The target is a nucleotidyltransferase from Sinirhodobacter: MGDVPEKPSQALMQGRHVIRQLVAQHRASNPRVFGSVLRREDGEDSDLDILVDPMPQTTLFDLGGLQEALEEALDVRVDVRTPRDLPERVRYRVLSEAVPV

The starting antibody Fv, numbered sequentially along its heavy (H:) and light (L:) chains: VH: QVQLVQSGAEVKKPGSSVKVSCKASGGKIRHLLISWVRQAPGQGLEWMGWILQDIKLANYAQKFQGRVIITADESSNTAYMELNSLKSEDTAVYYCAKLKLVIEVGGGVSITVAFYIWGQGTMVTVSS VL: DIVLTQTPLSLPVSLGDQASISCRSSQSLEDDFGNNYLHWYLQKPGQSPKLLIYKASDRASGVPDRFSGSGSGTDFTLKISRVEAEDLGVYFCSQSLSFEHLTFGAGTKLELK

The predicted pose of the binder on its target:
Amino acid sequence: MGDVPEKPSQALMQGRHVIRQLVAQHRASNPRVFGSVLRREDGEDSDLDILVDPMPQTTLFDLGGLQEALEEALDVRVDVRTPRDLPERVRYRVLSEAVPV
Amino acid sequence: QVQLVQSGAEVKKPGSSVKVSCKASGGKIRHLLISWVRQAPGQGLEWMGWILQDIKLANYAQKFQGRVIITADESSNTAYMELNSLKSEDTAVYYCAKLKLVIEVGGGVSITVAFYIWGQGTMVTVSS
Amino acid sequence: DIVLTQTPLSLPVSLGDQASISCRSSQSLEDDFGNNYLHWYLQKPGQSPKLLIYKASDRASGVPDRFSGSGSGTDFTLKISRVEAEDLGVYFCSQSLSFEHLTFGAGTKLELK
């Protein structure tokens, strides 16, 4: 896509495409942000919490590679999680509050 | 942390090609969003294109489409910009730069880019 | 293309002066969430550009607080409260509303009177 967007919302979709493609390249989908960034409590050294849905064959190496790629692209510490990685006590709340990329 | 070191100055004849290298340290080139920008003598900055090798995506400014090729080589940790069919108007300092994806959350997620880390520049002179 | 028009093109100052540089965009750089995709760079003589301000008003790491950015939509301003010798050079605004059409202003040269 080489055209200038007609609306700011179209520009936002272009930016999301890069992140979504990175996630897909590492055998995951449905990237979402959660945690302190949603409450504007994050500091310079805070991790950016990213939730993804893995595929059945997705390995820890895939998710580790995704975390590395996101950290390099965003220049912040990133914590990549799956629903199963979340503590059971908070899993439902986190899944309901996470914001899609 | 990430540093970008470019190849040396070049003098070229019209009609020829130039390939400028940009070697990364402190990061893996395949994860870096690398952009090329040029600056003609006494003039402003002109964006040429960018690459993100992780997703095998390159994007070019329309002015350079068909004349510029941007690539990345993981084994040497180096990005390249090749500009073909050189003209005297292509005389410029060529920069590689790492773009930083900037994510913002407020009502939704917004993602854009800023030029974050720049190489030292490579002077390319096109003359008869 | 999104055109960025900087004024003035040359800004002579004395050390300690306040300085103000304008960047006007041919279309809005503001998204639906109020983020403005306008950035400022300083290029000192013989050096590569360096990021000063991103998203109109956020200072990059290591940038002194005498630099401030403001504005939204189509009109943006970079201010320097007290110009120091290391601030001399050419200031560029840049927009990134579209990843596929990054553009720069023509530059403003901050120089001694």

Every structure and binding outcome here comes from computational prediction, and none is measured.

Problem: What does H:G106D, in CDR-H3, do to the starting design?

Solution: Computed binding stays about level. The glycine only grazes target R40, whereas the aspartate forms a salt bridge with it. Neighboring H:V105 loses its backbone hydrogen bond to the same arginine, so gain and loss may cancel. The starting design remains the parent.

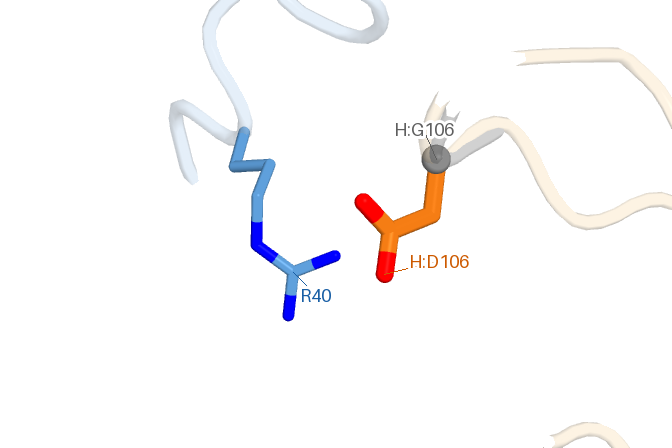
H:G106D beside target R40, with the old side chain gray, the new one orange and target residues blue. Only one of the repeated predictions is pictured each time, with dashes for its possible hydrogen bonds; the text counts only contacts that most of the models share.

Problem: How does L:E100S, in CDR-L3, fare?

Solution: Computed binding goes up sharply. The glutamate has no lasting target contact, and the serine just brushes target Q14. Elsewhere, backbone hydrogen bonds appear from L:F99 to target Q14 and from H:K28 to target E72, and H:K98 settles against target D75. Those from H:V105 to target R40 and H:V109 to target R16 disappear. Removing an unpartnered charge may let the loops seat better. This variant becomes the parent.

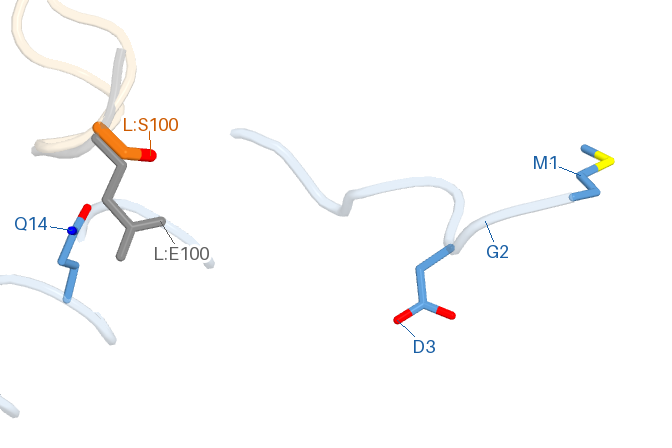
L:E100S with target M1, G2, D3 and Q14.

Problem: What follows from H:V105S/H:I111R, both in CDR-H3?

Solution: The predicted effect is strongly negative. In the parent, H:V105 rests on target V37, and H:I111 lies against target G15, R16 and I19. The variant cannot be placed reliably, so its contacts are unknown. Serine offers less nonpolar surface, and arginine would bring positive charge near target R16; either could be responsible. The parent stays.

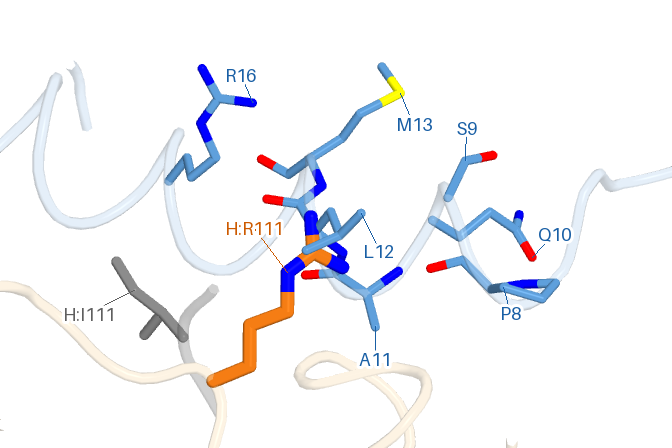
H:I111R laid onto the parent's pose, with target P8 through M13 and R16.

Problem: What happens with L:Q27D, in CDR-L1?

Solution: Computed binding is essentially unchanged. Neither side chain holds a target contact, although the pose shifts. Hydrogen bonds form from L:S98 and L:F99 to the backbone of target M13, and from H:V109 to target R16. Meanwhile L:D31, L:L97 and L:F99 give up interactions with target L12, A11 and Q14, respectively. The exchange appears even, and the swap is not kept.

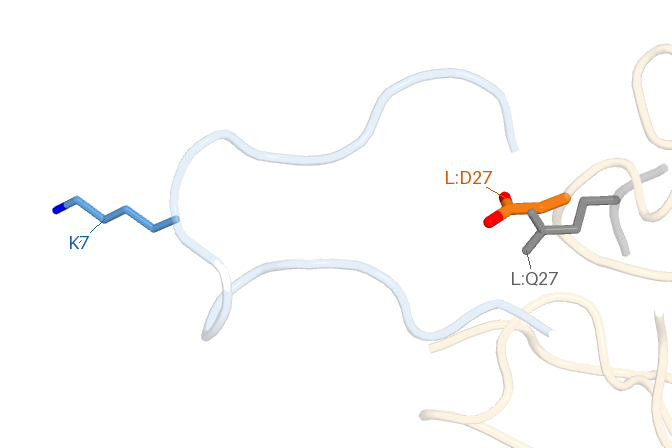
L:Q27D with target K7.

Problem: How does the design respond to L:D32Y, also in CDR-L1?

Solution: Computed binding goes down steeply. The aspartate has no stable contact with the target, and the tyrosine variant yields no trustworthy pose, so contacts do not explain the loss. The swap is dropped.

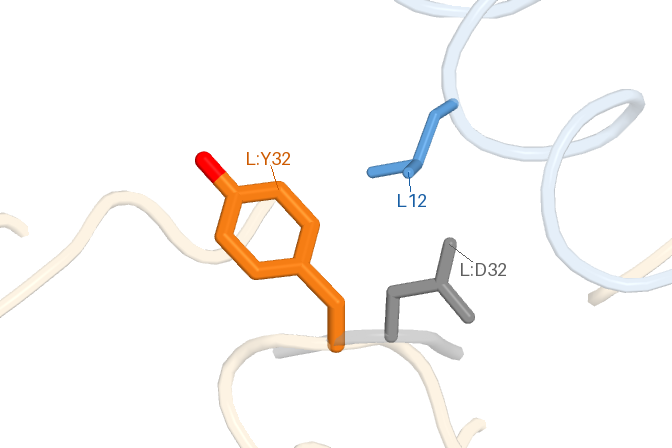
L:D32Y laid onto the parent's pose, with target L12.

Problem: What is the effect of H:G27D, in CDR-H1?

Solution: The predicted effect is large and negative. The glycine lightly touches target E72, and the variant's placement is uncertain. An aspartate here could be repelled by target E68 and E72, or the loop may need glycine's backbone freedom. The parent is retained.

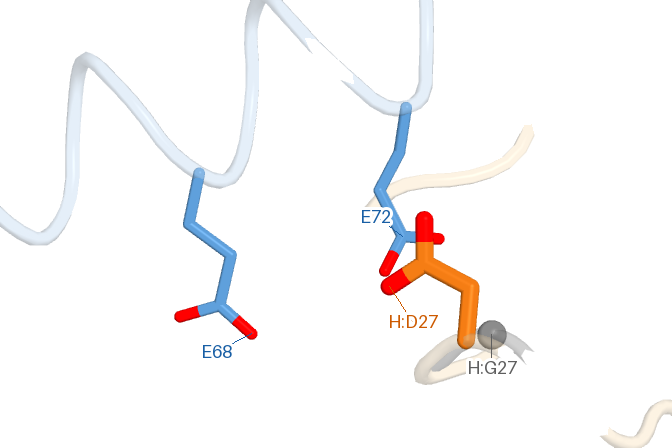
H:G27D laid onto the parent's pose, with target E68 and E72.

Problem: This round changes CDR-H2 and CDR-L3. What does H:D54E/L:F99Y do?

Solution: Computed binding falls a long way. The longer glutamate keeps the contact with target L22 and adds a hydrogen bond to target H26. The tyrosine keeps phenylalanine's packing against target Q14, G15 and V18 and adds H17, but loses the backbone hydrogen bond to Q14.

Elsewhere, H:K28 loses its packing with target E68 and its bond to E72, and H:K98 its packing with target D75. These losses may outweigh the gains, which include hydrogen bonds from H:V109 to target R16 and H:Y116 to target D75. Neither swap can be blamed alone, and neither is kept.

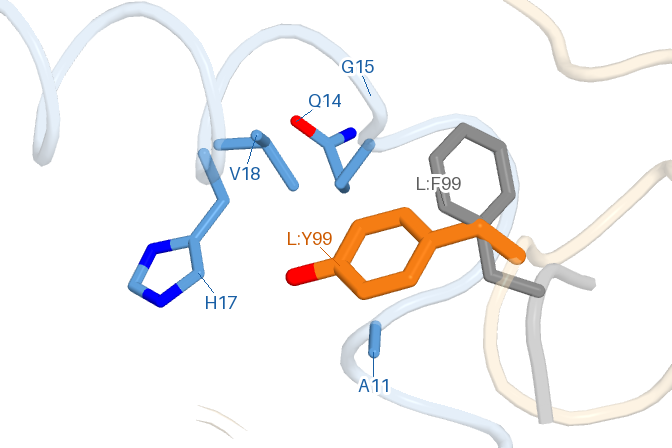
L:F99Y with target A11, Q14, G15, H17 and V18.

Problem: What comes of H:I111Q/L:Q27W, in CDR-H3 and CDR-L1?

Solution: The pair has a strongly negative predicted effect, and no dependable pose emerges. L:Q27 has no regular target partner in the parent, while H:I111 sits against target G15, R16 and I19. Polar glutamine plausibly suits that patch poorly, though the bulky tryptophan may contribute. Both swaps are discarded.

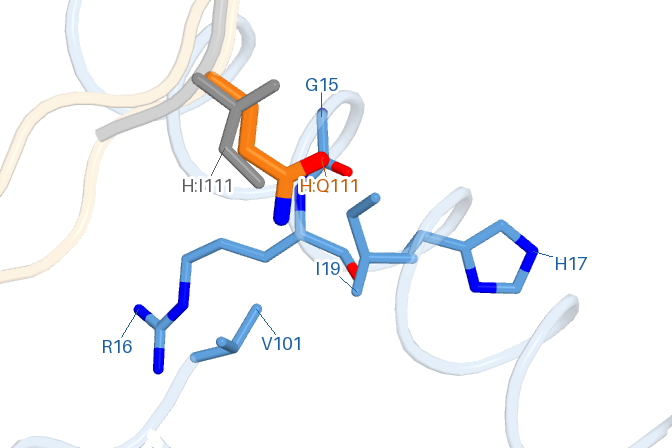
H:I111Q laid onto the parent's pose, with target G15, R16, H17, I19 and V101.

Problem: How does H:K98N/H:Y116H, at the two ends of CDR-H3, turn out?

Solution: Computed binding drops heavily. In the parent, both residues lie against target D75, and the lysine also makes a salt bridge to it and a hydrogen bond to the backbone of target E72. The variant's contacts cannot be read with confidence. A short, neutral asparagine cannot supply that salt bridge, which is a likely cause, but the swaps are not separated here. The parent stands.

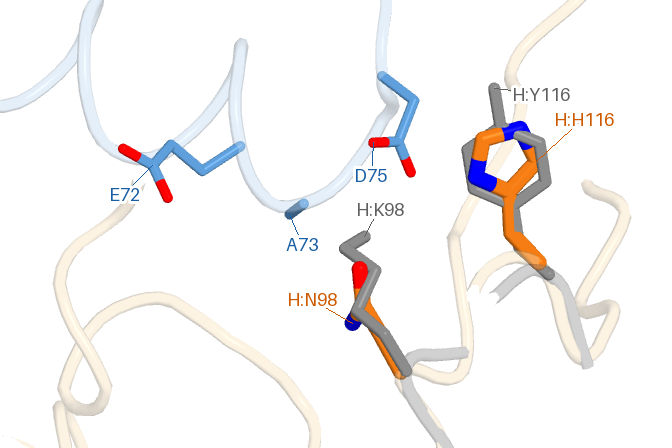
H:K98N/H:Y116H laid onto the parent's pose, with target E72, A73 and D75.

Problem: What does H:H31N/H:G107E, in CDR-H1 and CDR-H3, bring?

Solution: Computed binding goes up. The histidine lies against target E68, A69 and E72; asparagine keeps the latter two contacts and adds a hydrogen bond to E72, as suits an amide beside an acidic helix. H:E107 skims target V99, where the glycine had no steady contact.

In addition, H:D54 gains a hydrogen bond to target H26 and H:V105 reaches target V33, while H:I55 leaves target V18. The asparagine's bond may help, but the credit belongs to the pair. Both swaps join L:E100S in the new parent.

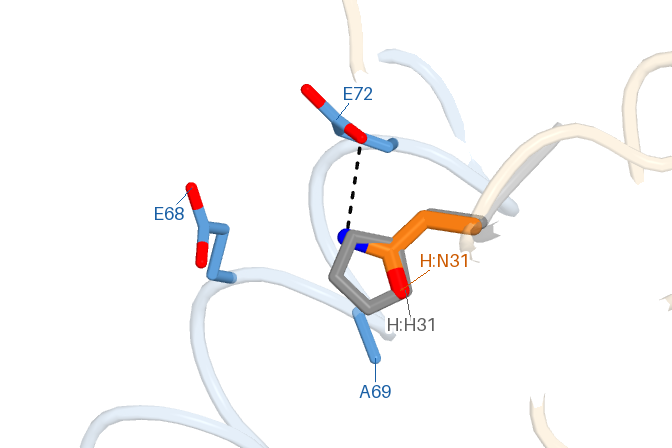
H:H31N with target E68, A69 and E72.

Problem: What results from H:K100R, in CDR-H3?

Solution: The predicted effect is neutral. Arginine rests against target D75 just as lysine does, suggesting that either long, positive side chain serves beside this acid. The parent keeps its lysine.

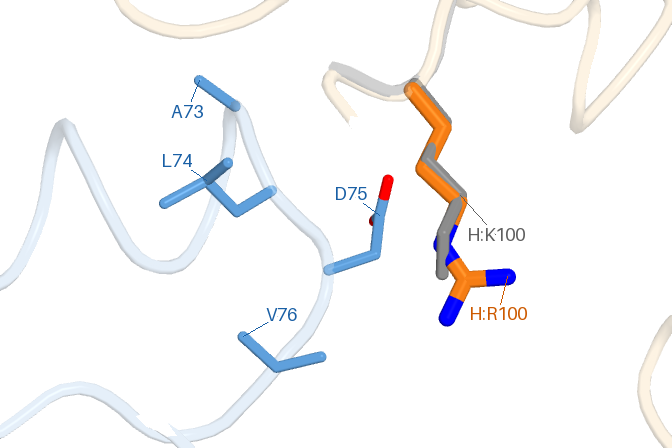
H:K100R with target A73, L74, D75 and V76.

Problem: How does L:L97F, in CDR-L3, compare with the parent?

Solution: Computed binding goes down. The leucine has no persistent contact in this parent, whereas phenylalanine meets target K7 and P8. L:S98 gains a hydrogen bond to target E6 and H:K100 a contact with target L74, but H:K98 loses its bond to the backbone of target A73. Contacts near the target's N-terminus may be poor compensation for that bond. The swap is set aside.

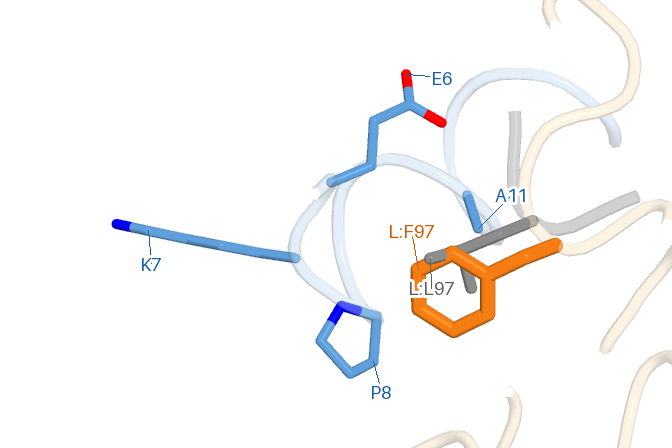
L:L97F with target E6, K7, P8 and A11.

Problem: What happens with H:I111F/L:S98A, in CDR-H3 and CDR-L3?

Solution: A large negative effect is predicted, and the variant has no reliable placement. The parent's L:S98 makes only glancing contact with target A11, while H:I111 fits against target G15, R16 and I19. Phenylalanine is also hydrophobic, but its ring may be too big for that spot; a cost from the alanine cannot be excluded. Neither swap carries forward.

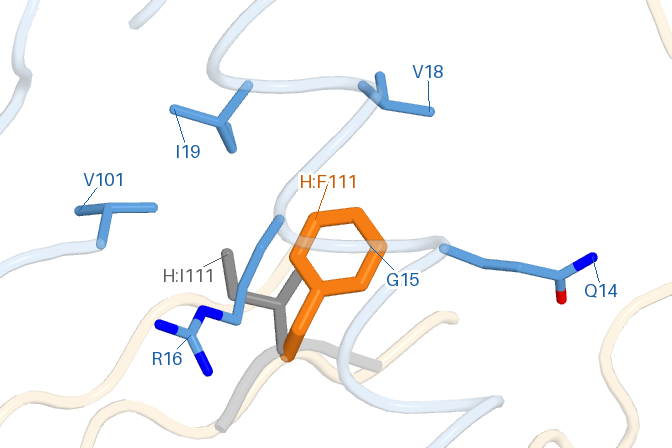
H:I111F laid onto the parent's pose, with target Q14, G15, R16, V18, I19 and V101.

Problem: Where does H:G108E/L:L97F, in the same two loops, lead?

Solution: Computed binding holds roughly steady. The glycine grazes target V99, and the glutamate grazes both V99 and R16. Phenylalanine, unlike leucine, leans on target P8. Since L:L97F alone is unfavorable, the glutamate may offset it, perhaps through attraction to target R16, although no salt bridge appears. The parent is unchanged.

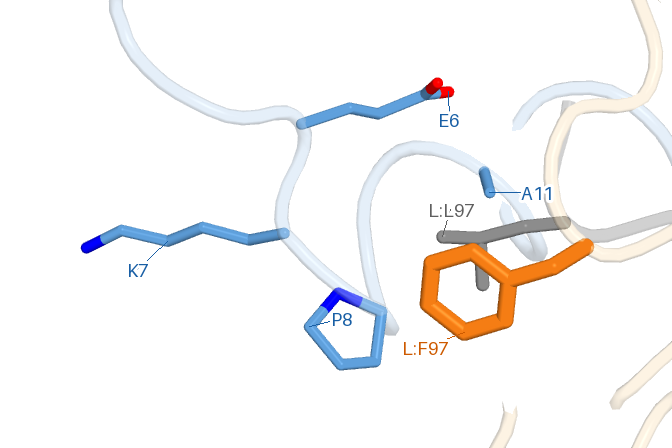
L:L97F in this pairing, with target E6, K7, P8 and A11.

Problem: And what does H:I111V/L:L97F do?

Solution: There is little change in computed binding. Valine preserves isoleucine's contacts with target G15, R16 and I19, and H:I103 now also reaches I19. The phenylalanine merely brushes target A11. A compact, branched hydrophobic residue thus seems sufficient at H:111, though the contacts do not make clear why the cost of L:L97F fades. The pair is not adopted.

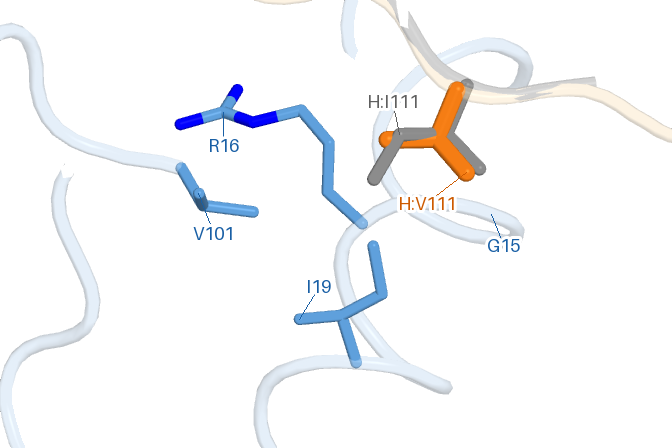
H:I111V with target G15, R16, I19 and V101.

Problem: What is the effect of H:Y116N, in CDR-H3?

Solution: The predicted effect is negative. Tyrosine's packing against target D75 gives way to a hydrogen bond from asparagine. H:K98 also loses its packing with D75 and its bond to the backbone of target A73. The large ring may help position that lysine in a way a smaller polar side chain cannot. The tyrosine stays.

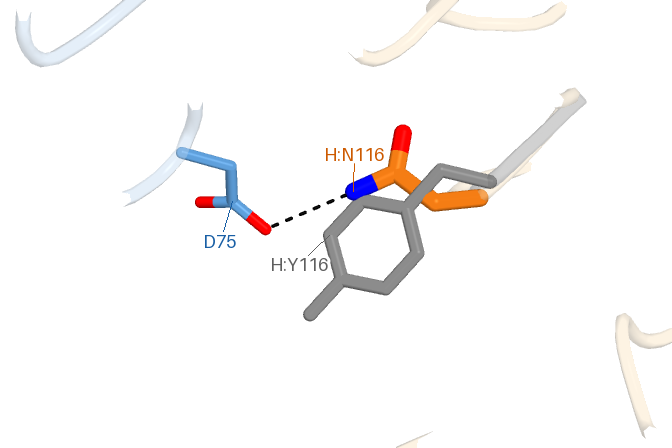
H:Y116N with target D75.

Problem: How does H:A58K/H:K100R, in CDR-H2 and CDR-H3, fare?

Solution: Computed binding hardly moves. Neither alanine nor lysine at H:58 engages the target. The arginine keeps the contact with target D75 and adds a hydrogen bond to the backbone of target L74, while H:I55 picks up target Q25. These additions bring no clear benefit, and the parent remains.

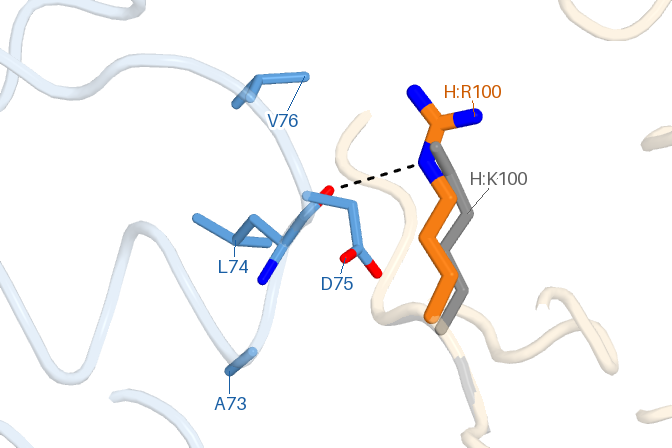
H:K100R in this pairing, with target A73, L74, D75 and V76.

The best design overall carries H:H31N/H:G107E/L:E100S, and its computed binding is far above that of the start: VH: QVQLVQSGAEVKKPGSSVKVSCKASGGKIRNLLISWVRQAPGQGLEWMGWILQDIKLANYAQKFQGRVIITADESSNTAYMELNSLKSEDTAVYYCAKLKLVIEVGEGVSITVAFYIWGQGTMVTVSS VL: DIVLTQTPLSLPVSLGDQASISCRSSQSLEDDFGNNYLHWYLQKPGQSPKLLIYKASDRASGVPDRFSGSGSGTDFTLKISRVEAEDLGVYFCSQSLSFSHLTFGAGTKLELK

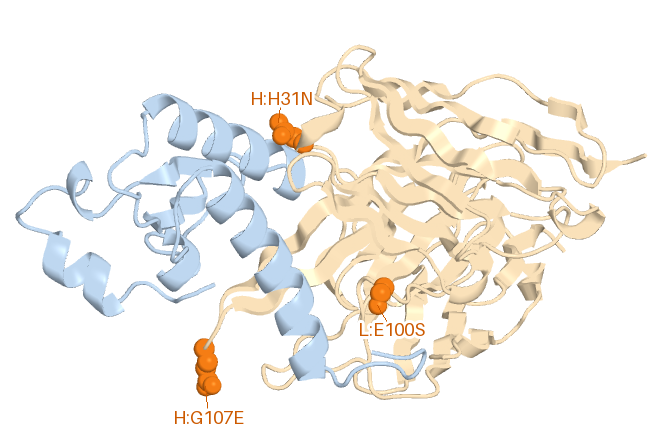
The final complex, with the target pale blue, the binder pale orange and the side chains of H:H31N/H:G107E/L:E100S as orange spheres.

Along the target's acidic stretch from E68 to D75, the predictions favor positive charges and hydrogen-bond donors. H:K28 pairs with target E68, H:N31 bonds to target E72, and H:K98 pairs with target D75, accompanied by the ring of H:Y116 and either lysine or arginine at H:100. H:L101 adds a backbone-to-backbone bond with target A73.

On the nonpolar surfaces, they favor aliphatic side chains in CDR-H3: H:I103 against target L48 and L74, H:V105 against target V33 and V37, H:V109 against target V99 and V101, and isoleucine or valine at H:111 against target G15, R16 and I19. L:F99 covers target G15 and V18, while H:L52, H:D54 and H:I55 gather around target L22. Acids find partners where H:D54 meets target H26 and H:E104 meets target R40, but at L:100 serine is much preferred to glutamate.

The predictions argue against aspartate at H:27, tyrosine at L:32, asparagine at H:116 and, on its own, phenylalanine at L:97. Paired swaps also caution against polar or bulky residues at H:111, removing the charge at H:98, and combining H:D54E with L:F99Y. Added contacts often leave computed binding level or lower, so the predictions favor first preserving the lysine network and the close hydrophobic fit of CDR-H3.